# Fitting a nanobody to a DUF4143 domain-containing protein

How can a binder cover hydrophobic side chains while satisfying the charges scattered among them? This site on a DUF4143 domain-containing protein mixes both across strands, loops and helices. Every structure here, and every judgment of whether binding rises, falls or holds, is computed rather than measured.

Target sequence: MPKIYINDSGLASNLVSFSSDTGKFMENLVFLELKKKELAGISEVYYWKDYQSKEIDFVVREDLRIKQLIQVTHANARDEIEKREIKTLLKASKELACKNLLVITWDYEDEESTEGKKIKFIPL

Starting nanobody: QVQLVESGGGVVQAGGSLRLSCAASGSTFSIIVWAWYRQAPGNVRRLVAAIGSTTGATNYEDSVRGRFTISRDNAENTVSLQMNSLKPEDTAIYYCNVLFTRDNDPILGVSWGQGTQVTVSS

Predicted starting complex, target first:
Amino acid sequence: MPKIYINDSGLASNLVSFSSDTGKFMENLVFLELKKKELAGISEVYYWKDYQSKEIDFVVREDLRIKQLIQVTHANARDEIEKREIKTLLKASKELACKNLLVITWDYEDEESTEGKKIKFIPL
Amino acid sequence: QVQLVESGGGVVQAGGSLRLSCAASGSTFSIIVWAWYRQAPGNVRRLVAAIGSTTGATNYEDSVRGRFTISRDNAENTVSLQMNSLKPEDTAIYYCNVLFTRDNDPILGVSWGQGTQVTVSS
């Protein structure tokens, strides 16, 4: 299913009320913040999918390098984050040569090392 | 899918030169960034040089700056790496890499070449 993003934060809030999908709300807020930086000429935002349809929500490019990989998930604790989210992040890290790995959560903050790579968990 | 074909590797004496080339082919795509990476035995793959397809802006690893020159030909969908004043520590497998998008979709693609061996003897 294609991702749909809203460029107006007020409209995004109304859409969450209608859909009751907090995960889509979180993704839209992150997208709007990344787009602000893109419009300011600081970075560019992309999506990433492997051929098995595994996805990274956002890929941030700054100049000639992939600066950050971002997963967005509605989670309040580590065990609410699916193992495949982390595995996909590690796969993308290798393929895109990017070690700056971020998982944006609802209410969970931590940092862990897996396969020699640091993953940060930061609340929205 | 974008396929990458590298050429130009080989064995050369220290102080010598080699020119690597890489051609991209496949379905409709727009290349954003060309890059060369290298991997020495027992080490991780590291960026050597990159060039933006549209702007021509370049970036080089410190150890190769002034000795290596990356260039691209947008009409031929190729990138080259001119490697001068080669040192034994430049010995590695060199990989061509592209970041691209398909059509007007911001879905990022990446492709890697098979790698080409460069060996610099003392």
């Amino acid at each position: 299913m294609p991702k749909i993003y809203i460029n107006d934060s007020g409209l995004a809030s109304n859409l969450v009320s209608f859909s009751s999908d907090t995960g889509k709300f979180m993704e839209n807020l992150v997208f709007l913040e990344l787009k602000k930086k893109e419009l300011a000429g600081i970075s560019e935002v992309y999506y990433w999918k492997d051929y098995q349809s595994k996805e990274i929500d956002f890929v941030v490019r700054e100049d000639l390098r992939i600066k950050q990989l971002i997963q967005v998930t509605h989670a309040n604790a580590r065990d609410e984050i699916e193992k495949r989210e982390i595995k996909t992040l590690l796969k993308a890290s290798k393929e895109l040569a990017c070690k700056n790995l971020l998982v944006i959560t609802w209410d969970y903050e931590d940092e862990e090392s897996t396969e020699g790579k640091k993953i940060k968990f930061i609340p929205l | 899918q974008v396929q990458l074909v590298e050429s130009g590797g080989g064995v050369v004496q220290a102080g010598g030169s080699l020119r690597l080339s890489c051609a991209a082919s496949g379905s409709t795509f727009s290349i954003i960034v060309w890059a060369w990476y290298r991997q020495a035995p027992g080490n991780v793959r590291r960026l050597v040089a990159a060039i933006g397809s549209t702007t021509g802006a370049t970036n080089y690893e410190d150890s190769v700056r002034g000795r290596f020159t990356i260039s691209r030909d947008n009409a031929e969908n190729t990138v080259s790496l001119q490697m001068n004043s080669l040192k034994p520590e430049d010995t590695a497998i060199y990989y061509c890499n592209v970041l691209f998008t398909r059509d007007n979709d911001p879905i990022l693609g990446v492709s890697w070449g098979q790698g080409t061996q460069v060996t610099v003897s003392s």

Numbering runs sequentially along each chain, without an antibody scheme. All mutations are in the binder, and each mutant is made from, and compared with, the running best.

## p.Ala57Trp

Problem. Ala57 in CDR2 grazes target Leu64. Does p.Ala57Trp compromise recognition of the target?

Solution. Yes, predicted recognition is severely compromised, so the starting design stays. No reliable pose emerges; the rigid indole may be too bulky beside this target loop.

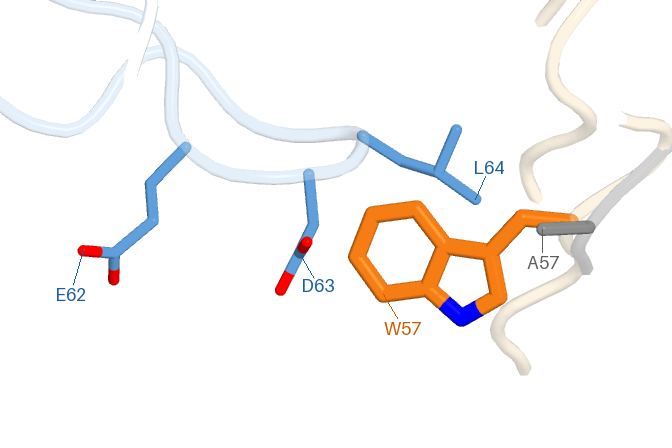
The p.Ala57Trp mutant is overlaid on the earlier pose near target Glu62, Asp63 and Leu64, with the old side chain gray, the new orange and target residues blue. The close-ups each come from a single predicted structure, whose polar contacts are dashed; some don't hold up in repeat predictions, and the text doesn't count them.

## p.Ala57Lys

Problem. Consider p.Ala57Lys, at the same position beside target Leu64. Does it raise, lower or preserve binding?

Solution. It raises predicted binding, and this mutant becomes the running best. Lys57 forms a salt bridge with target Asp63, probably supplying an attraction that alanine cannot.

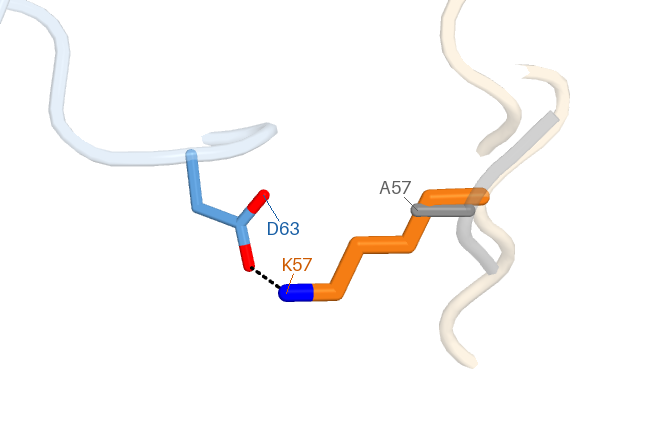
The p.Ala57Lys mutation appears with target Asp63.

## p.Ile32Arg, p.Ile51Val and p.Pro106Arg

Problem. Ile32 in CDR1 rests against target Tyr46 and Arg61, Ile51 in CDR2 brushes target Leu64, and Pro106 in CDR3 contacts and pairs backbones with target Tyr47. If we introduce these mutations, should we expect improvement?

Solution. No, expect no meaningful change; none is kept. Arg106 adds a salt bridge to target Glu38 and a hydrogen bond to the target Val45 backbone, but approaches positively charged target Lys35. Arg32 loses the isoleucine's packing, so gains and losses may cancel.

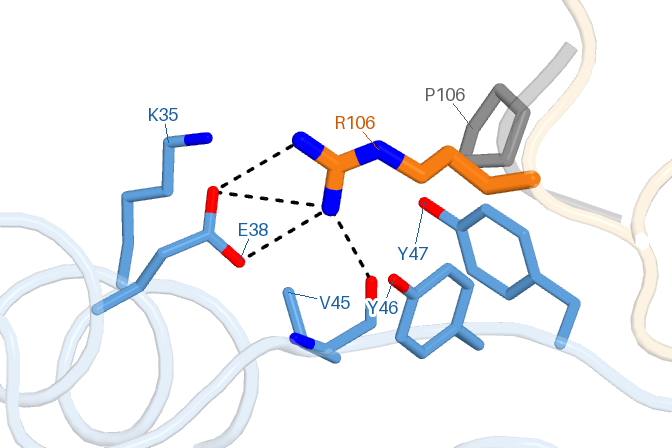
The p.Pro106Arg mutation appears with target Lys35, Glu38, Val45, Tyr46 and Tyr47.

## p.Lys57Ile, p.Leu99Gly and p.Ile107Asn

Problem. Lys57 pairs with target Asp63. In CDR3, Leu99 meets target Ile66, and Ile107 lies against target Tyr47 and Lys49. Do these mutations compromise recognition?

Solution. Yes, modelled recognition falls sharply, and the running best stands. The binder cannot be placed confidently. Removing a salt bridge and two hydrophobic contacts could explain this, though their shares cannot be separated.

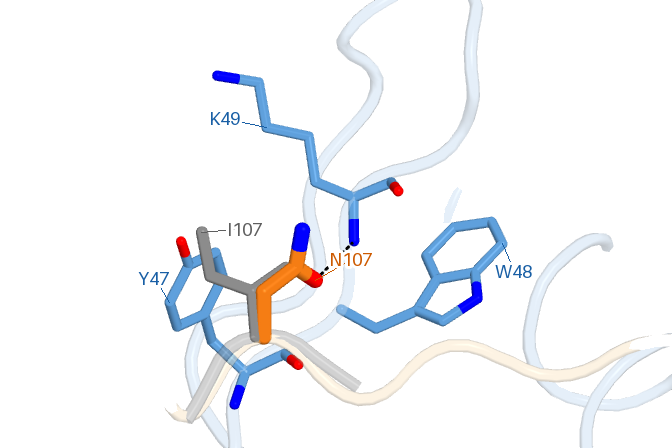
The p.Ile107Asn mutation appears with target Tyr47, Trp48 and Lys49.

## p.Ile51Ala, p.Asn59His and p.Leu108Gly

Problem. In CDR2, Ile51 skims target Leu64, and Asn59 skims target Leu64 and Arg65. Leu108 in CDR3 contacts target Tyr46 and Val59 and pairs backbones with target Tyr47. Do these mutations raise, lower or preserve binding?

Solution. They greatly lower predicted binding and are discarded. No dependable pose remains. Glycine at 108 may strip packing and loosen the paired backbone, but the other mutations could contribute.

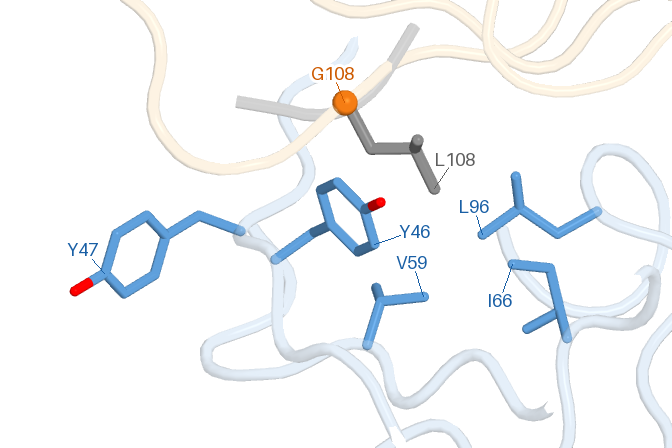
The p.Leu108Gly mutation is overlaid on the earlier pose with target Tyr46, Tyr47, Val59, Ile66 and Leu96.

## p.Gly109Arg and p.Val110Ala

Problem. In CDR3, Gly109 has no consistent partner, while Val110 sits against target helix residues Glu95 and Leu96. If we introduce both mutations, should we expect improvement?

Solution. Yes, a large improvement is expected, and both carry forward. Arg109 and Ala110 touch the helix only lightly. The binder's framework gains contacts, Leu47 with target Arg65 and Trp112 with target Ala97, while binder Leu108 leaves target Val59. The binder may settle better, but these contacts do not readily explain so large a gain.

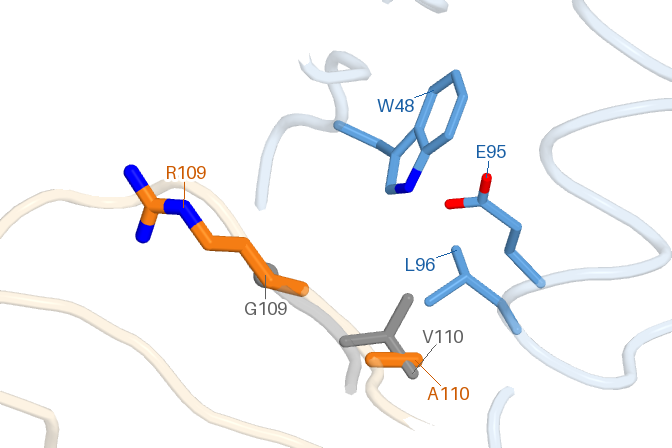
The p.Val110Ala and p.Gly109Arg mutations appear with target Trp48, Glu95 and Leu96.

## p.Lys57Ser and p.Arg109Tyr

Problem. Lys57 bridges to target Asp63, and Arg109 grazes target Leu96. Do these mutations compromise recognition?

Solution. No, predicted recognition is essentially unaffected; the running best stays. Ser57 only brushes target Asp63 and Leu64, and Tyr109 finds no stable partner. The salt bridge seems dispensable in this background.

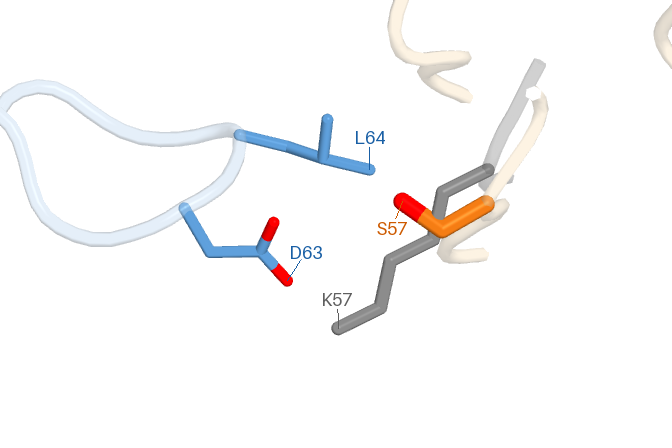
The p.Lys57Ser mutation appears with target Asp63 and Leu64.

## p.Asp105Thr, p.Pro106Arg and p.Leu108Met

Problem. Consider these CDR3 mutations. Asp105 has no lasting contact, Pro106 and Leu108 pair backbones with target Tyr47, and Leu108 also meets target Tyr46 and Ile66. Is binding raised, lowered or preserved?

Solution. Predicted binding rises, and all three join the running best. Backbone pairing survives, while Thr105 remains unengaged. Arg106 bridges to target Glu38, hydrogen-bonds to the target Val45 backbone and lies along target Tyr46 and Tyr47. Met108 additionally reaches target Val59.

The binder's unchanged Arg109 now forms a salt bridge with target Glu95 and a hydrogen bond to the target Lys49 backbone. This wider polar network plausibly helps, though no mutation earns sole credit.

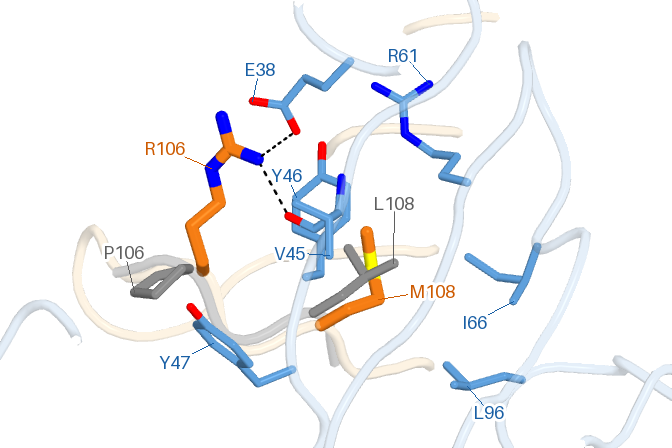
The p.Leu108Met and p.Pro106Arg mutations appear with target Glu38, Val45, Tyr46, Tyr47, Arg61, Ile66 and Leu96.

## p.Met108Val

Problem. Met108 nestles among target Tyr46, Val59 and Ile66. If we introduce p.Met108Val, should we expect improvement?

Solution. No, expect little change; methionine stays. Val108 loses target Ile66 but keeps its other partners and backbone pairing, while binder Ile32 gains target Tyr46. A smaller hydrophobic residue apparently suffices.

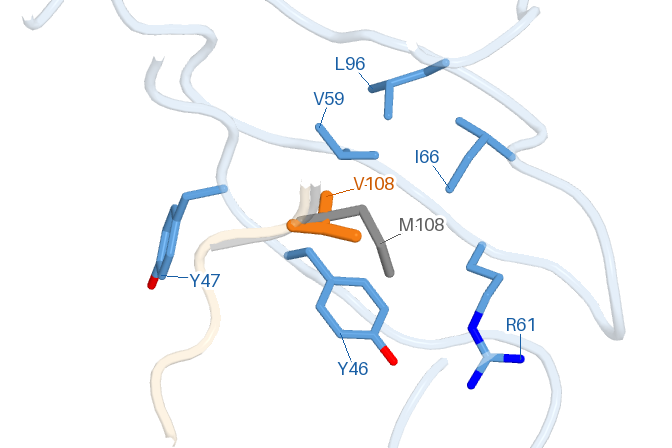
The p.Met108Val mutation appears with target Tyr46, Tyr47, Val59, Arg61, Ile66 and Leu96.

## p.Ile32Asp and p.Arg109Gly

Problem. Ile32 leans on target Arg61, while Arg109 engages target Trp48, Lys49 and Glu95. Do these mutations compromise recognition?

Solution. Yes, computed recognition is compromised, and neither is kept. Asp32 bridges to target Arg61, but Gly109 loses arginine's polar bonds. The pose shifts, adding backbone-directed hydrogen bonds but separating binder Lys57 from target Asp63 and binder Leu99 from target Ile66. The losses probably outweigh the gains.

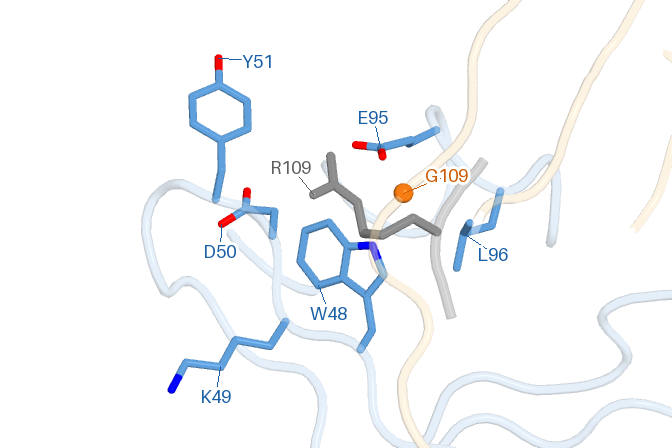
The p.Arg109Gly mutation appears with target Trp48, Lys49, Asp50, Tyr51, Glu95 and Leu96.

## p.Val33Leu and p.Leu99Ile

Problem. Val33 in CDR1 contacts target Leu64, and Leu99 contacts target Ile66. Do these mutations raise, lower or preserve binding?

Solution. They preserve predicted binding and are not adopted. Leu33 retains target Leu64, Ile99 only skims target Ile66 and Leu96, and binder Met108 trades target Val59 for Leu96. The hydrophobic patch seems to tolerate modest repacking.

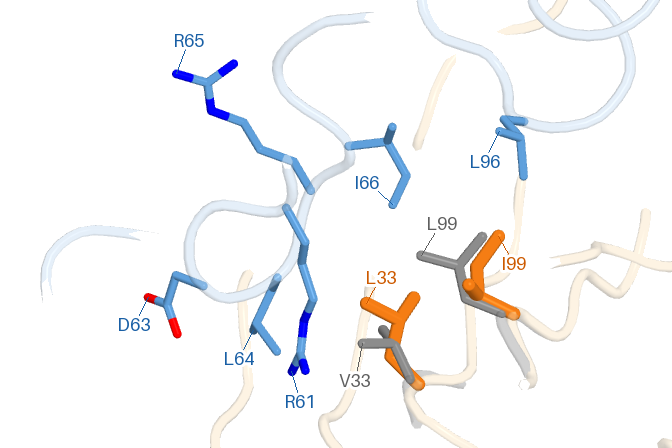
The p.Val33Leu and p.Leu99Ile mutations appear with target Arg61, Asp63, Leu64, Arg65, Ile66 and Leu96.

## p.Ile32Asp, p.Lys57Leu and p.Arg109Tyr

Problem. Ile32 touches target Arg61, while Lys57 and Arg109 bridge to target Asp63 and Glu95, respectively. Should we expect these mutations to improve the binder?

Solution. No, expect a decline; the running best holds. Asp32 again pairs with target Arg61, but Leu57 and Tyr109 make only glancing contacts, and nearby CDR3 packing thins. One new salt bridge apparently cannot cover these losses.

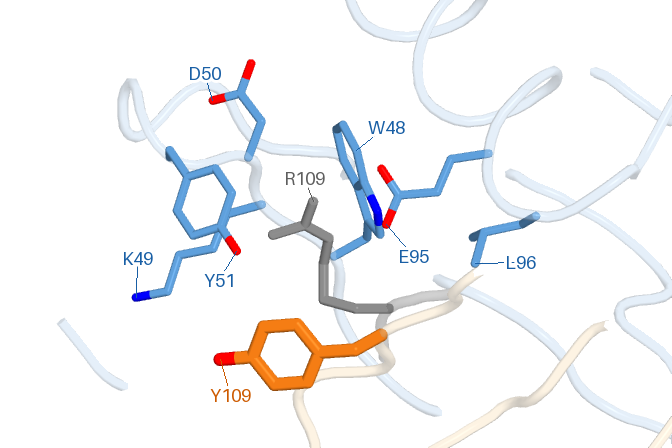
The p.Arg109Tyr mutation appears with target Trp48, Lys49, Asp50, Tyr51, Glu95 and Leu96.

## p.Met108Leu

Problem. Met108 contacts target Tyr46, Val59 and Ile66. Does restoring leucine compromise recognition?

Solution. No, modelled recognition is about the same, and methionine remains. Leu108 gives up only target Val59. This suggests that the earlier triple mutant owes its gain mainly to position 106, 105 or both.

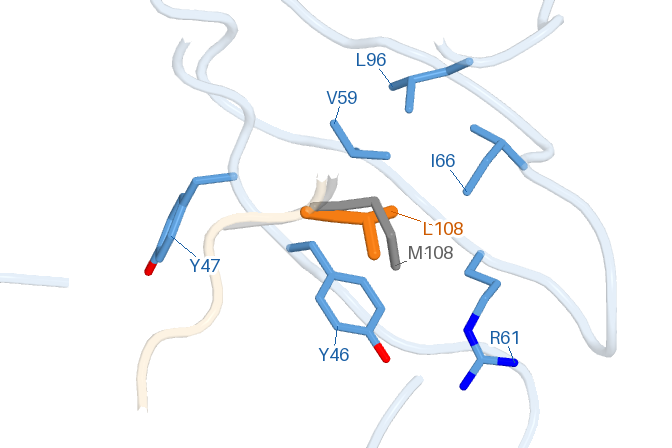
The p.Met108Leu mutation appears with target Tyr46, Tyr47, Val59, Arg61, Ile66 and Leu96.

## p.Ile32Thr and p.Ala50Val

Problem. Ile32 meets target Arg61, and Ala50 in CDR2 meets target Leu64. Do these mutations raise, lower or preserve binding?

Solution. They preserve computed binding, leaving the running best unchanged. Thr32 and Val50 keep the same partners, suggesting some latitude in size at both positions.

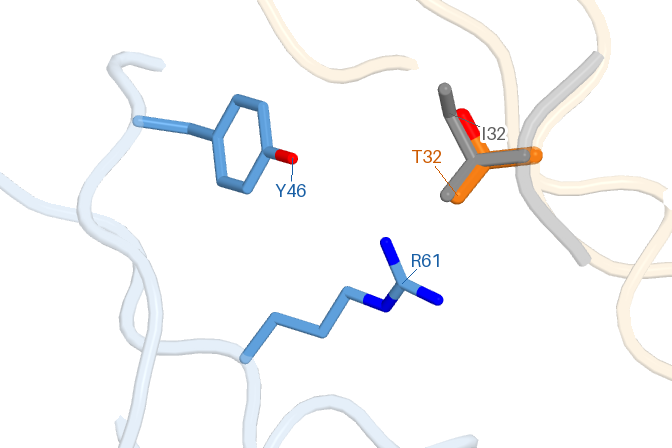
The p.Ile32Thr mutation appears with target Tyr46 and Arg61.

## p.Lys57Ile, p.Arg102Trp and p.Ile107Leu

Problem. Lys57 pairs with target Asp63, Arg102 in CDR3 brushes target Lys49 and Asp50, and Ile107 rests on target Lys49. If we introduce these mutations, should we expect improvement?

Solution. No, expect no meaningful change; none carries forward. Ile57 loses the salt bridge and Trp102 finds no steady partner, while Leu107 spreads across target Tyr47, Trp48 and Lys49, perhaps compensating.

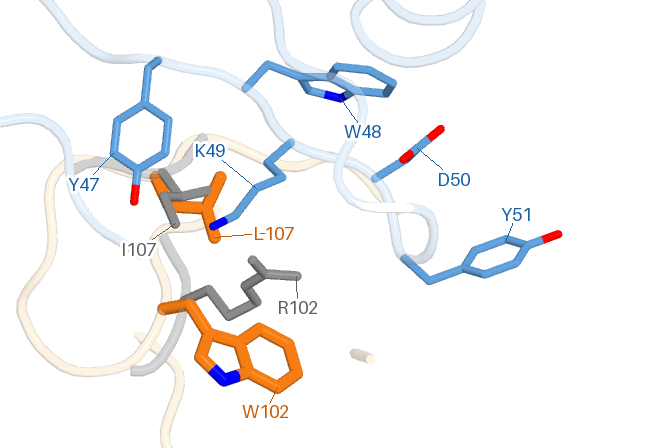
The p.Ile107Leu and p.Arg102Trp mutations appear with target Tyr47, Trp48, Lys49, Asp50 and Tyr51.

## What this target wants

The overall best carries p.Ala57Lys, p.Asp105Thr, p.Pro106Arg, p.Leu108Met, p.Gly109Arg and p.Val110Ala. It is predicted to bind far better than the starting nanobody, with a confidently modelled interface.

Final sequence: QVQLVESGGGVVQAGGSLRLSCAASGSTFSIIVWAWYRQAPGNVRRLVAAIGSTTGKTNYEDSVRGRFTISRDNAENTVSLQMNSLKPEDTAIYYCNVLFTRDNTRIMRASWGQGTQVTVSS

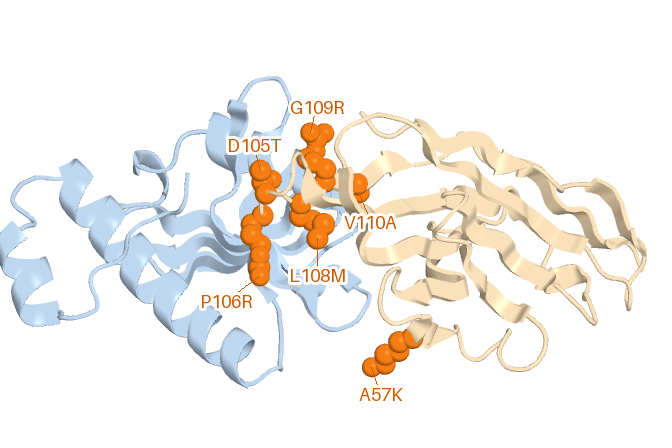
The whole final complex shows the target in pale blue and the binder in pale orange, with side chains that differ from the start as orange spheres.

The predictions favor a CDR3 that pairs backbones with target Tyr47 through binder positions 106 and 108. They favor a hydrophobic side chain at 108, whether methionine, leucine or valine, flanked by arginines at 106 and 109 that reach target Glu38 and Glu95. Alanine at 110 accompanies this arrangement, though its contribution is never isolated.

Aliphatic binder residues at 33, 50 and 99 cover target Leu64 and Ile66, while framework Tyr37 and Trp112 meet target Ala97. Lysine at binder position 57 suits target Asp63 but appears replaceable.

The predictions disfavor tryptophan at 57, combinations that strip hydrophobic side chains from 99 and 107 or from 108, and combinations that put aspartate at 32 while removing an engaged Arg109.